Designing an antibody Fv against a bacterial cupin

The target is a bacterial Cupin type-2 domain-containing protein: MGFWNLSTLKLENFRPGIMSKAEFGENLIMVCMEIDANHEDTGHKHAFDQCGIVLEGQIEMFIGGNSRLLNPNETYFIPSGEQHGWKTANTSVKLLDISLKQPQK

The starting Fv, with heavy (HC) and light (LC) chains each numbered sequentially: VH: QVQLVQSGAEVKKPGSSVKVSCKASGGTFSDSGFSWVRQAPGQGLEYLGYIIVSRGITNYNEKFKGRVTITADKSTSTAYMELSSLRSEDTAVYYCARDESALTPFFSSEEVWGQGTMVTVSS VL: DVVMTQSPLSLPVTLGQPASISCRSSQSLDASPAYSILNWFQQRPGQSPRRLIYKISDRDSGVPDRFSGSGSGTDFTLKISRVEAEDVGVYYCMQLFYFDITFGQGTKLEIK

This is the structural model for those sequences.
Amino acid sequence: MGFWNLSTLKLENFRPGIMSKAEFGENLIMVCMEIDANHEDTGHKHAFDQCGIVLEGQIEMFIGGNSRLLNPNETYFIPSGEQHGWKTANTSVKLLDISLKQPQK
Amino acid sequence: QVQLVQSGAEVKKPGSSVKVSCKASGGTFSDSGFSWVRQAPGQGLEYLGYIIVSRGITNYNEKFKGRVTITADKSTSTAYMELSSLRSEDTAVYYCARDESALTPFFSSEEVWGQGTMVTVSS
Amino acid sequence: DVVMTQSPLSLPVTLGQPASISCRSSQSLDASPAYSILNWFQQRPGQSPRRLIYKISDRDSGVPDRFSGSGSGTDFTLKISRVEAEDVGVYYCMQLFYFDITFGQGTKLEIK
């Protein structure tokens, strides 16, 4: 595969209220995800960088002590080790997310 | 009806290498992911790594990085796992498993396992 | 790294009765938009492993509907609604968290 059309990409059931499609590369995971309204992740951290862009809808995201409501075309960058989480309110959100593969020697 | 047939049992000396083959029949080899898992006698399952054939992308368990190499040969529809610098602790049955997903390991509704290959490392 | 802990490690069950196997991860698998999967495998005596459940609750092709998976966060469960003789074996959970793939220790199911 290698090319995605984000407007026609077929997402599949991943968890209740979450649809996704992922592509595993040698160094990165690329994920397109759609999250229903009224969902949240109360917070996590991990030892790799992660970033993304909102394609449709809105999501409130916190990274460390900073929180922001993200609209389409707005991005986030989660540095390795930073506590982060998110929630959706009245709308679903569609986003493209990229995570760095855990370093290997 | 995908089937995986692995190479036969091997007895190796410490410090040598072993290369186990996993020949696939049925399905589309290039649309496959192959995972390698081992099981020491009386023990549980331990992940070694995988390959996504269409892209040649590999992932290795950090515990084995530097000693394990996973490859695929499209012309023979065969996946390989090579483990070097063998120790007695590497004595185990080595399994290959196929997933029909060119993008994501362990994602598809179908997964097939080989019969296992016993590798014994002894002096 | 993520550790998967199963309980019980040995599970004697009477034929026709339900069975439940627990798997706990050291890190929540609800991390979204993170990519994470929890699968269940069965290994009958003398056989290769077989996947039963993928993506927490989806049954693999040909798996009887008496097998079900559930859970979220760090706690996951495989249930067998009524145990049959062919269910004897060892059951493993497996998590994928981004690139980290880890099996639990296994739960040996026996008929008493």

All structures and effects on binding here are computed estimates, untested by experiment.

1. Is HC L103T, in CDR-H3, affinity-enhancing, affinity-reducing or affinity-neutral? Result: predicted to be neutral, so the starting design remains the baseline. Threonine keeps leucine's contact with target E23 but loses target M1 and a backbone hydrogen bond with target F24. It also takes over HC T104's bond to the target A22 backbone, so the loop seems able to rearrange its contacts.

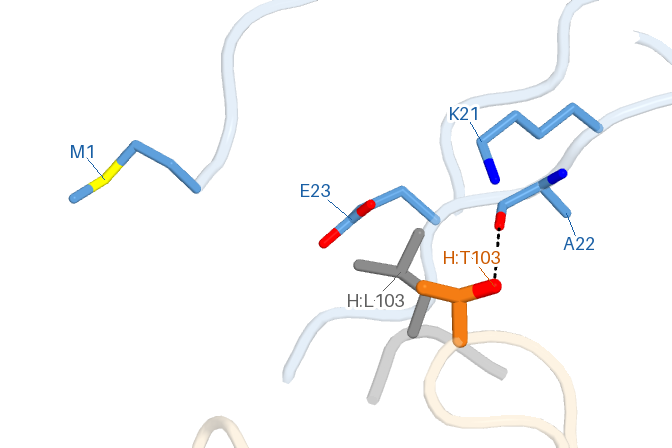
HC L103T near target M1, A22 and E23, with the old side chain gray, the new one orange and target residues blue. Each close-up shows one of several predicted models, with close polar atoms joined by dashes; only those that persist from model to model count as bonds in the text.

2. Better, worse or tie: which tag fits HC T104K? Result: worse, by prediction. Threonine bonds to the target A22 backbone and rests against target F24, a role a long, charged lysine probably fills poorly. The mutant cannot be placed reliably on the target.

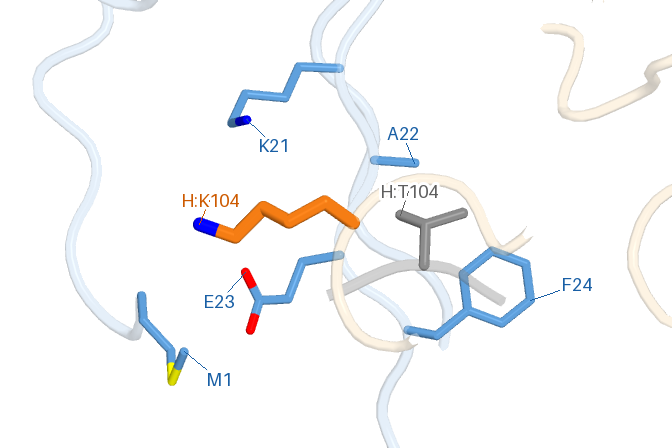
HC T104K beside target A22, E23 and F24.

3. Do LC Y35F, F99M and D100H together reduce affinity? Result: yes, predicted affinity falls sharply. In the baseline, LC Y35 lies against target F14, A22, F24 and V31, LC F99 meets target L28, I29 and K101, and LC D100 has no lasting partner. Disturbed aromatic packing is plausible, but the mutant's placement is uncertain and no single swap can be blamed.

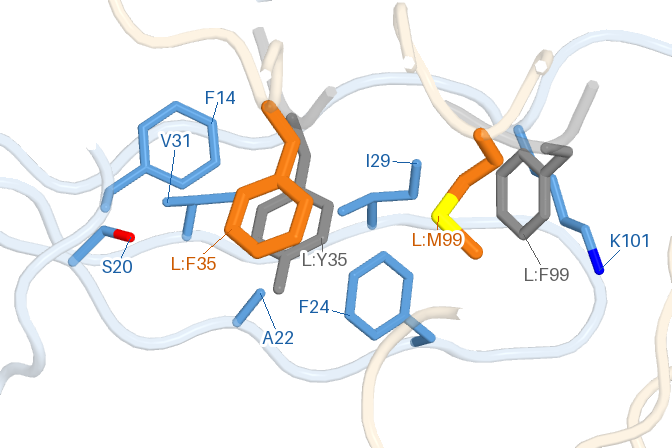
LC Y35F and F99M among target F14, F24, I29 and K101.

4. Does pairing HC R55Y with HC T104I compromise recognition? Result: yes, modeled recognition suffers badly. Tyrosine cannot form arginine's salt bridge to target E23, and isoleucine has no hydroxyl to offer the target A22 backbone. Either loss could matter, though no dependable binding geometry emerges.

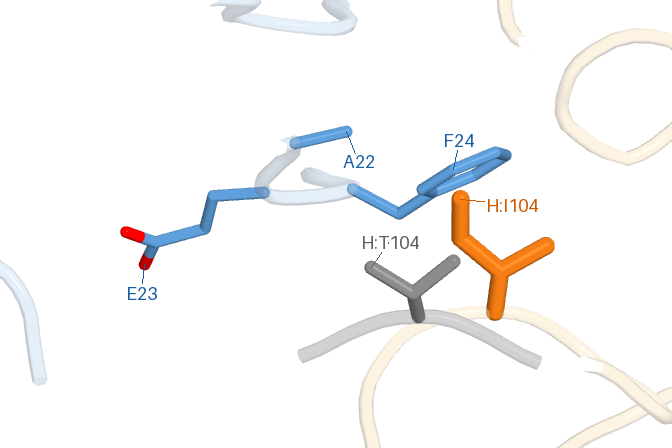
HC T104I, laid onto the baseline's pose, near target A22, E23 and F24.

5. How would you categorize HC F107H with LC Y98Q? Result: strongly affinity-reducing in the prediction. HC F107 only grazes target E12, whereas LC Y98 contacts target I29, F48 and S99 and hydrogen-bonds to target Q50. Losing the tyrosine seems the likelier cause, but the swaps come together and the new contacts are unresolved.

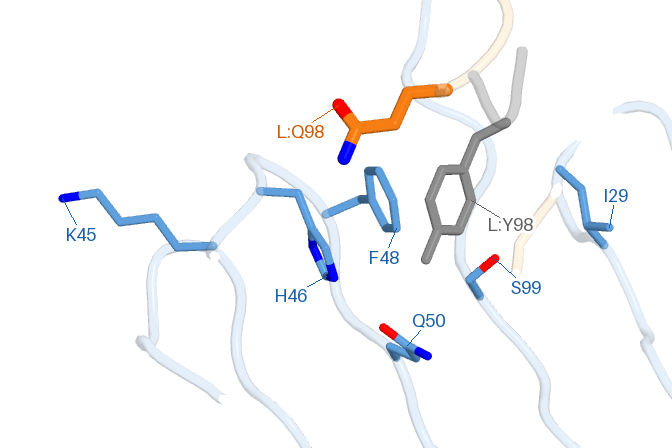
LC Y98Q among target I29, F48, Q50 and S99.

6. Is HC S54K, in CDR-H2, better, worse or a tie? Result: predicted better, and it joins the baseline. Neither serine nor lysine holds a consistent target contact here, so the contacts leave the gain unexplained.

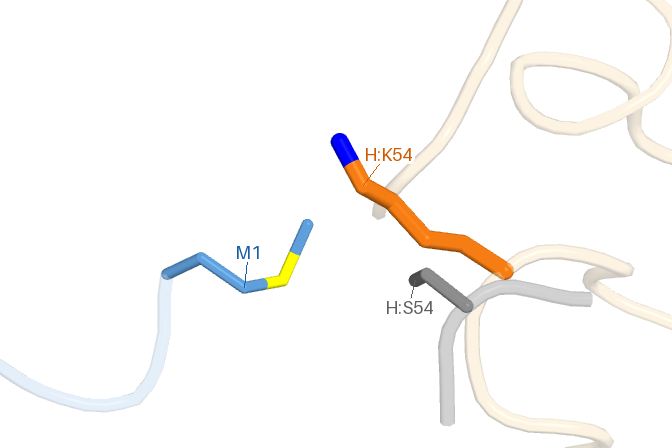
HC S54K near target M1.

7. Does LC A34G, in CDR-L1, reduce affinity? Result: no, computed affinity seems steady, and the baseline stands. Both residues only brush the target around F14, M33 and Q50. Elsewhere, gains such as a salt bridge from LC D30 to target R15 may offset losses such as HC N59's hydrogen bond to target K101.

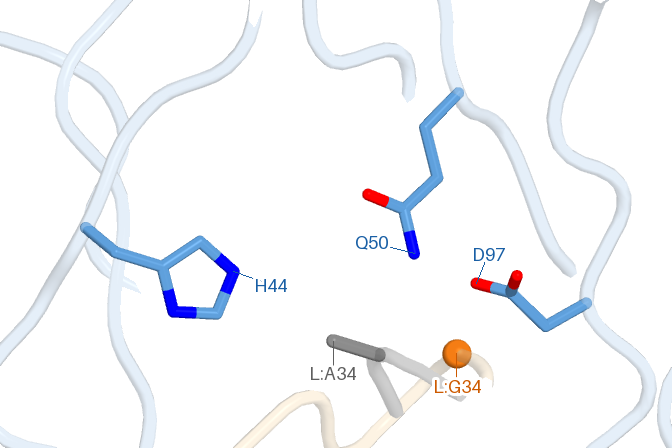
LC A34G near target H44, Q50 and D97.

8. Does HC S101N, in CDR-H3, compromise recognition? Result: yes, predicted recognition declines. Neither residue engages the target steadily. HC E62 gains a hydrogen bond to target Q104 and LC D30 a salt bridge to target R15, so the contacts do not account for the decline.

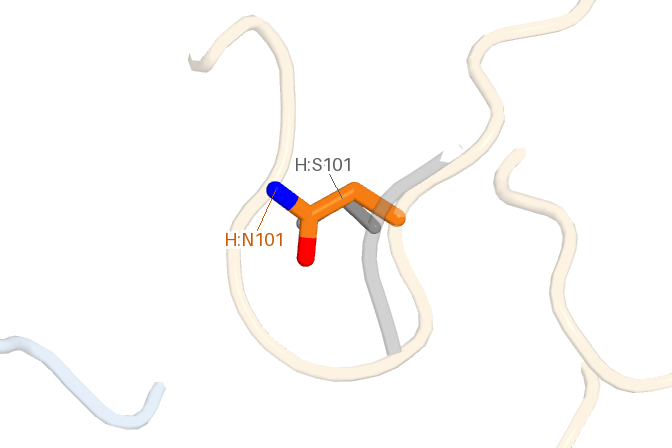
HC S101N, with no target residue close enough to show.

9. Does HC I52M, in CDR-H2, enhance affinity, reduce it or leave it alone? Result: it is expected to reduce it. Methionine presses against target F24, which isoleucine only skims, but HC F107 loses contact with target E12. That loss, or the cost of ordering a flexible side chain, may outweigh the added packing.

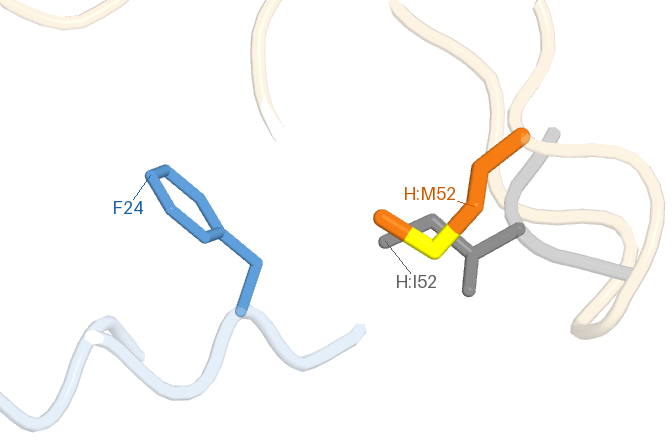
HC I52M beside target F24.

10. Would you tag LC S32F better, worse or tie? Result: a predicted tie, so serine stays. Phenylalanine retains the contacts with target W86, adds packing against target M33 and D41, and bonds to the latter through its backbone. Giving up serine's hydrogen bond to target R15 may cancel these gains.

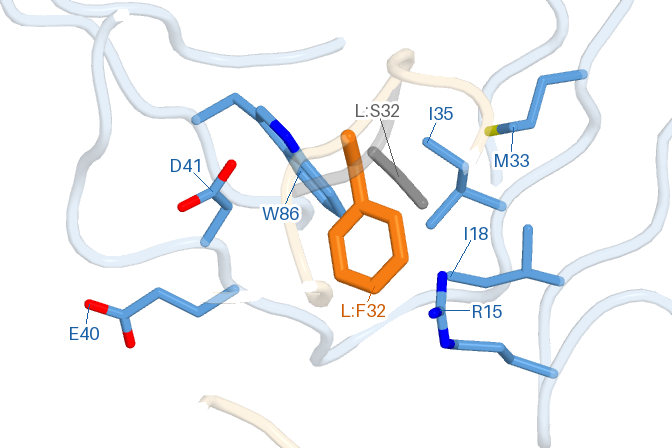
LC S32F among target R15, M33, D41 and W86.

11. Does LC F99Y, in CDR-L3, lower affinity? Result: yes, modeled affinity seems to decrease. The ring still meets target F24, I29 and K101, but trades packing against target L28 for hydrogen bonds to the target G25 and L28 backbone. Although LC D30 gains a salt bridge to target R15, HC N59 and LC S32 lose their bonds to target K101 and R15, respectively. Accommodating the hydroxyl may cost more than it returns.

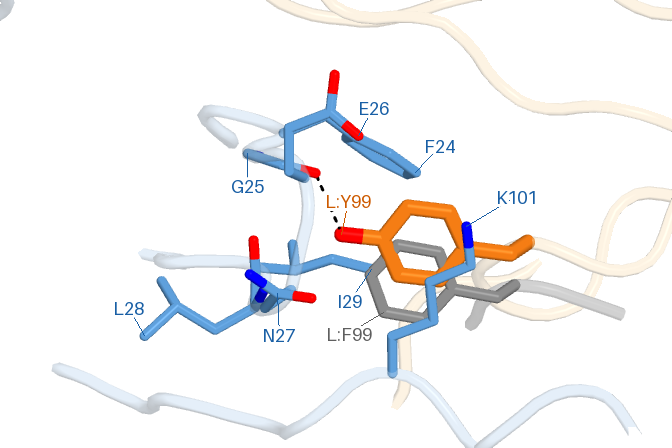
LC F99Y among target G25, L28, I29 and K101.

12. Do LC L29A, A34G and Y35F together compromise recognition? Result: no, predicted recognition improves, and all three enter the baseline. LC A29 loses a backbone bond to target R15, LC G34 remains a glancing contact, and LC F35 keeps target F14, A22 and F24 while releasing V31. Elsewhere, LC F97 gains packing against target F48 and LC F99 against target N27, while hydrogen bonds from LC S36 to target R15 and LC Y98 to target Q50 disappear. A trimmer CDR-L1 may suit this hydrophobic patch, but no swap earns individual credit, and A34G alone only ties.

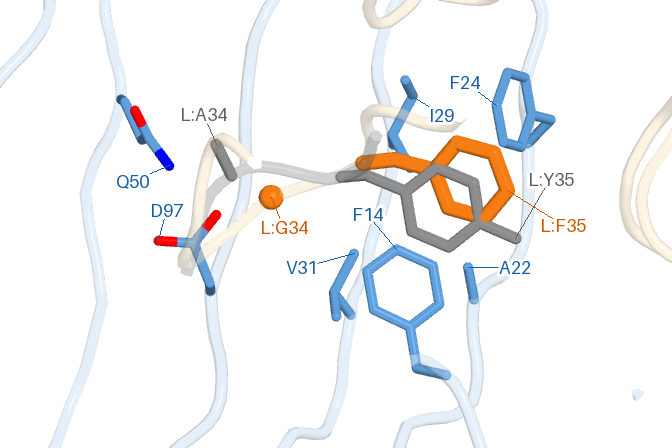
LC Y35F and A34G among target F14, A22, F24 and Q50.

13. Which category fits LC P33N with S36F: enhancing, reducing or neutral? Result: predicted affinity is greatly reduced. Proline nestles against target W86, L95 and D97. Asparagine hydrogen-bonds to target Y76 and D97 but abandons the hydrophobic partners, while LC F36 lacks serine's backbone bond to target R15. The new polar bonds seem poor compensation, though either swap could be responsible.

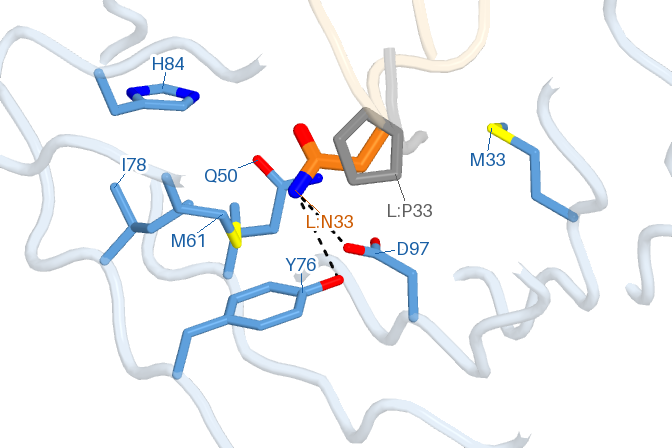
LC P33N near target Q50, Y76 and D97.

14. Better, worse or tie for LC I56Q, in CDR-L2? Result: a computed tie, leaving the baseline unchanged. Isoleucine leans on target R15 and glutamine hardly reaches it, suggesting that this packing contributes little.

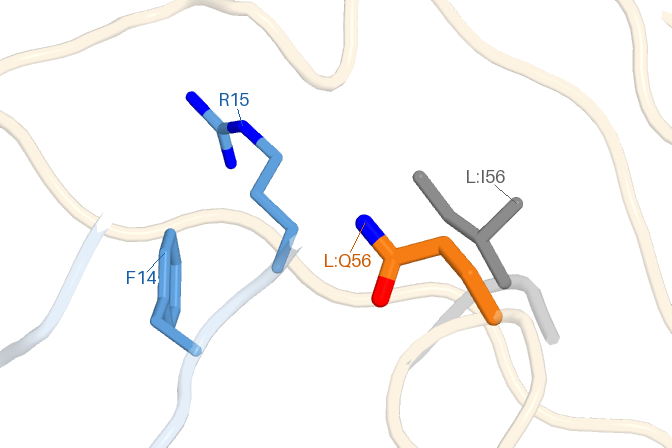
LC I56Q beside target F14 and R15.

15. Do HC Y50F, HC K54L and LC A31S reduce affinity? Result: yes, predicted affinity drops. HC F50 and I52 gain packing against target F24, HC K65 engages target K105, and LC S31 preserves alanine's contact with target H44. However, leucine loses the contact that HC K54 makes with target M1 in this baseline. Removing that helpful lysine may contribute, though its effect is not isolated.

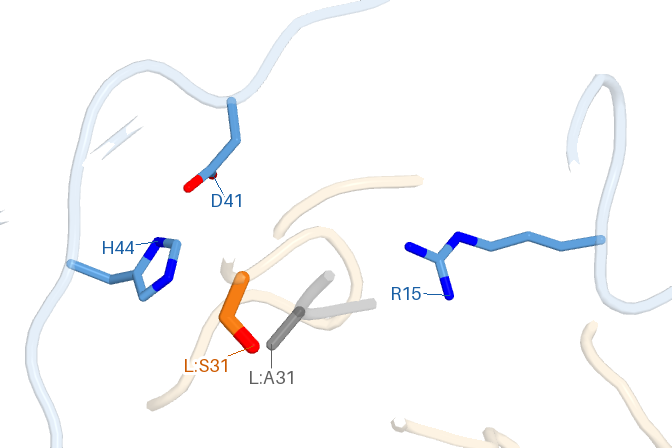
LC A31S near target R15, D41 and H44.

16. Does LC I56Q combined with LC L96I compromise recognition? Result: no, modeled recognition improves, and both are carried forward. Glutamine again loosens contact with target R15, and LC I96, in CDR-L3, loses leucine's faint touch on target F24. Since I56Q alone ties, L96I appears to help, either by itself or with its partner. The contacts do not reveal how.

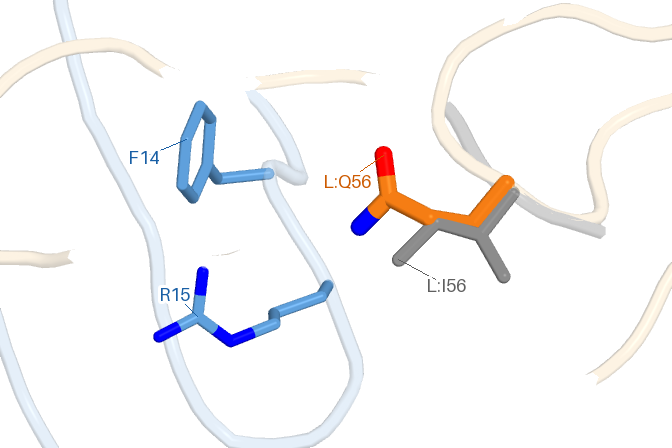
LC I56Q near target F14 and R15.

17. Is HC E100S with S101N affinity-enhancing, affinity-reducing or affinity-neutral? Result: affinity-reducing, by prediction. Neither position holds onto the target before or after. LC Q27 loses its bond to the target K45 backbone, while CDR-L1 gains contacts with target R15 and Y76. The cause is unclear, although S101N also fares worse alone.

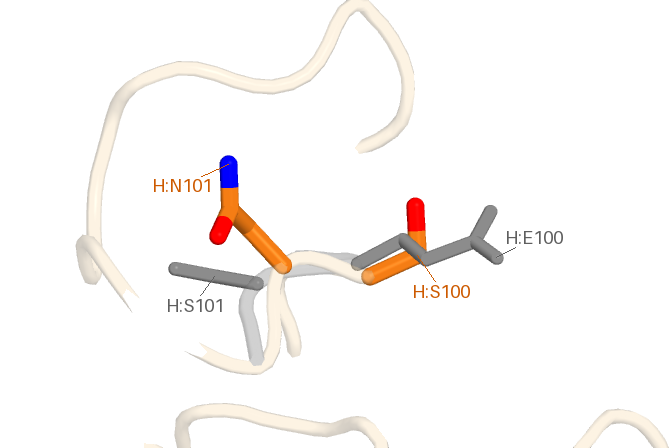
HC E100S and S101N, with no target residue close enough to show.

The best design is mutant 16, predicted to bind far better than the start. It carries HC S54K and LC L29A, A34G, Y35F, I56Q and L96I.

Its sequence: VH: QVQLVQSGAEVKKPGSSVKVSCKASGGTFSDSGFSWVRQAPGQGLEYLGYIIVKRGITNYNEKFKGRVTITADKSTSTAYMELSSLRSEDTAVYYCARDESALTPFFSSEEVWGQGTMVTVSS VL: DVVMTQSPLSLPVTLGQPASISCRSSQSADASPGFSILNWFQQRPGQSPRRLIYKQSDRDSGVPDRFSGSGSGTDFTLKISRVEAEDVGVYYCMQIFYFDITFGQGTKLEIK

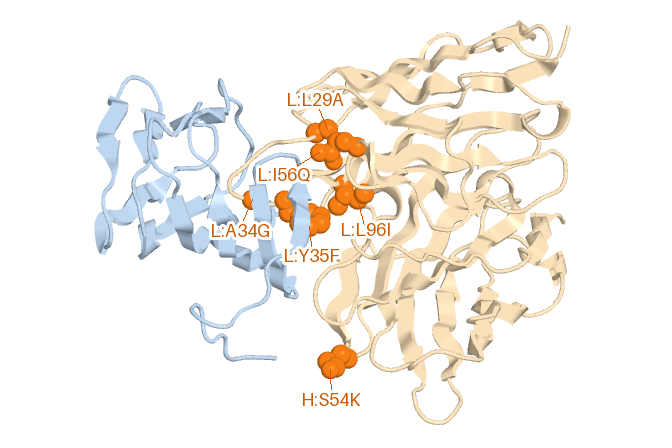
The final complex, with the target pale blue, the binder pale orange and side chains that differ from the start as orange spheres.

What does this target want? The predictions favor hydrophobic packing edged by polar anchors. Aromatic LC F35 covers target F14, A22 and F24, while the rings of LC F97, Y98 and F99 spread over target I29, F48 and K101. Compact LC P33 fits against target M61, L95 and D97. Positively charged HC R55 pairs with target E23, and the small, hydroxyl-bearing HC T104 bonds to the target A22 backbone. Several of these preferences are inferred from combined swaps.

The predictions also favor lysine at HC 54, the trimmed CDR-L1 as a set, and LC Q56 with I96. They tolerate the alternatives tried at HC 103 and LC 32. They disfavor lysine at HC 104, methionine at HC 52, asparagine at HC 101 and tyrosine at LC 99, and they caution against trading established packing for extra hydrogen bonds.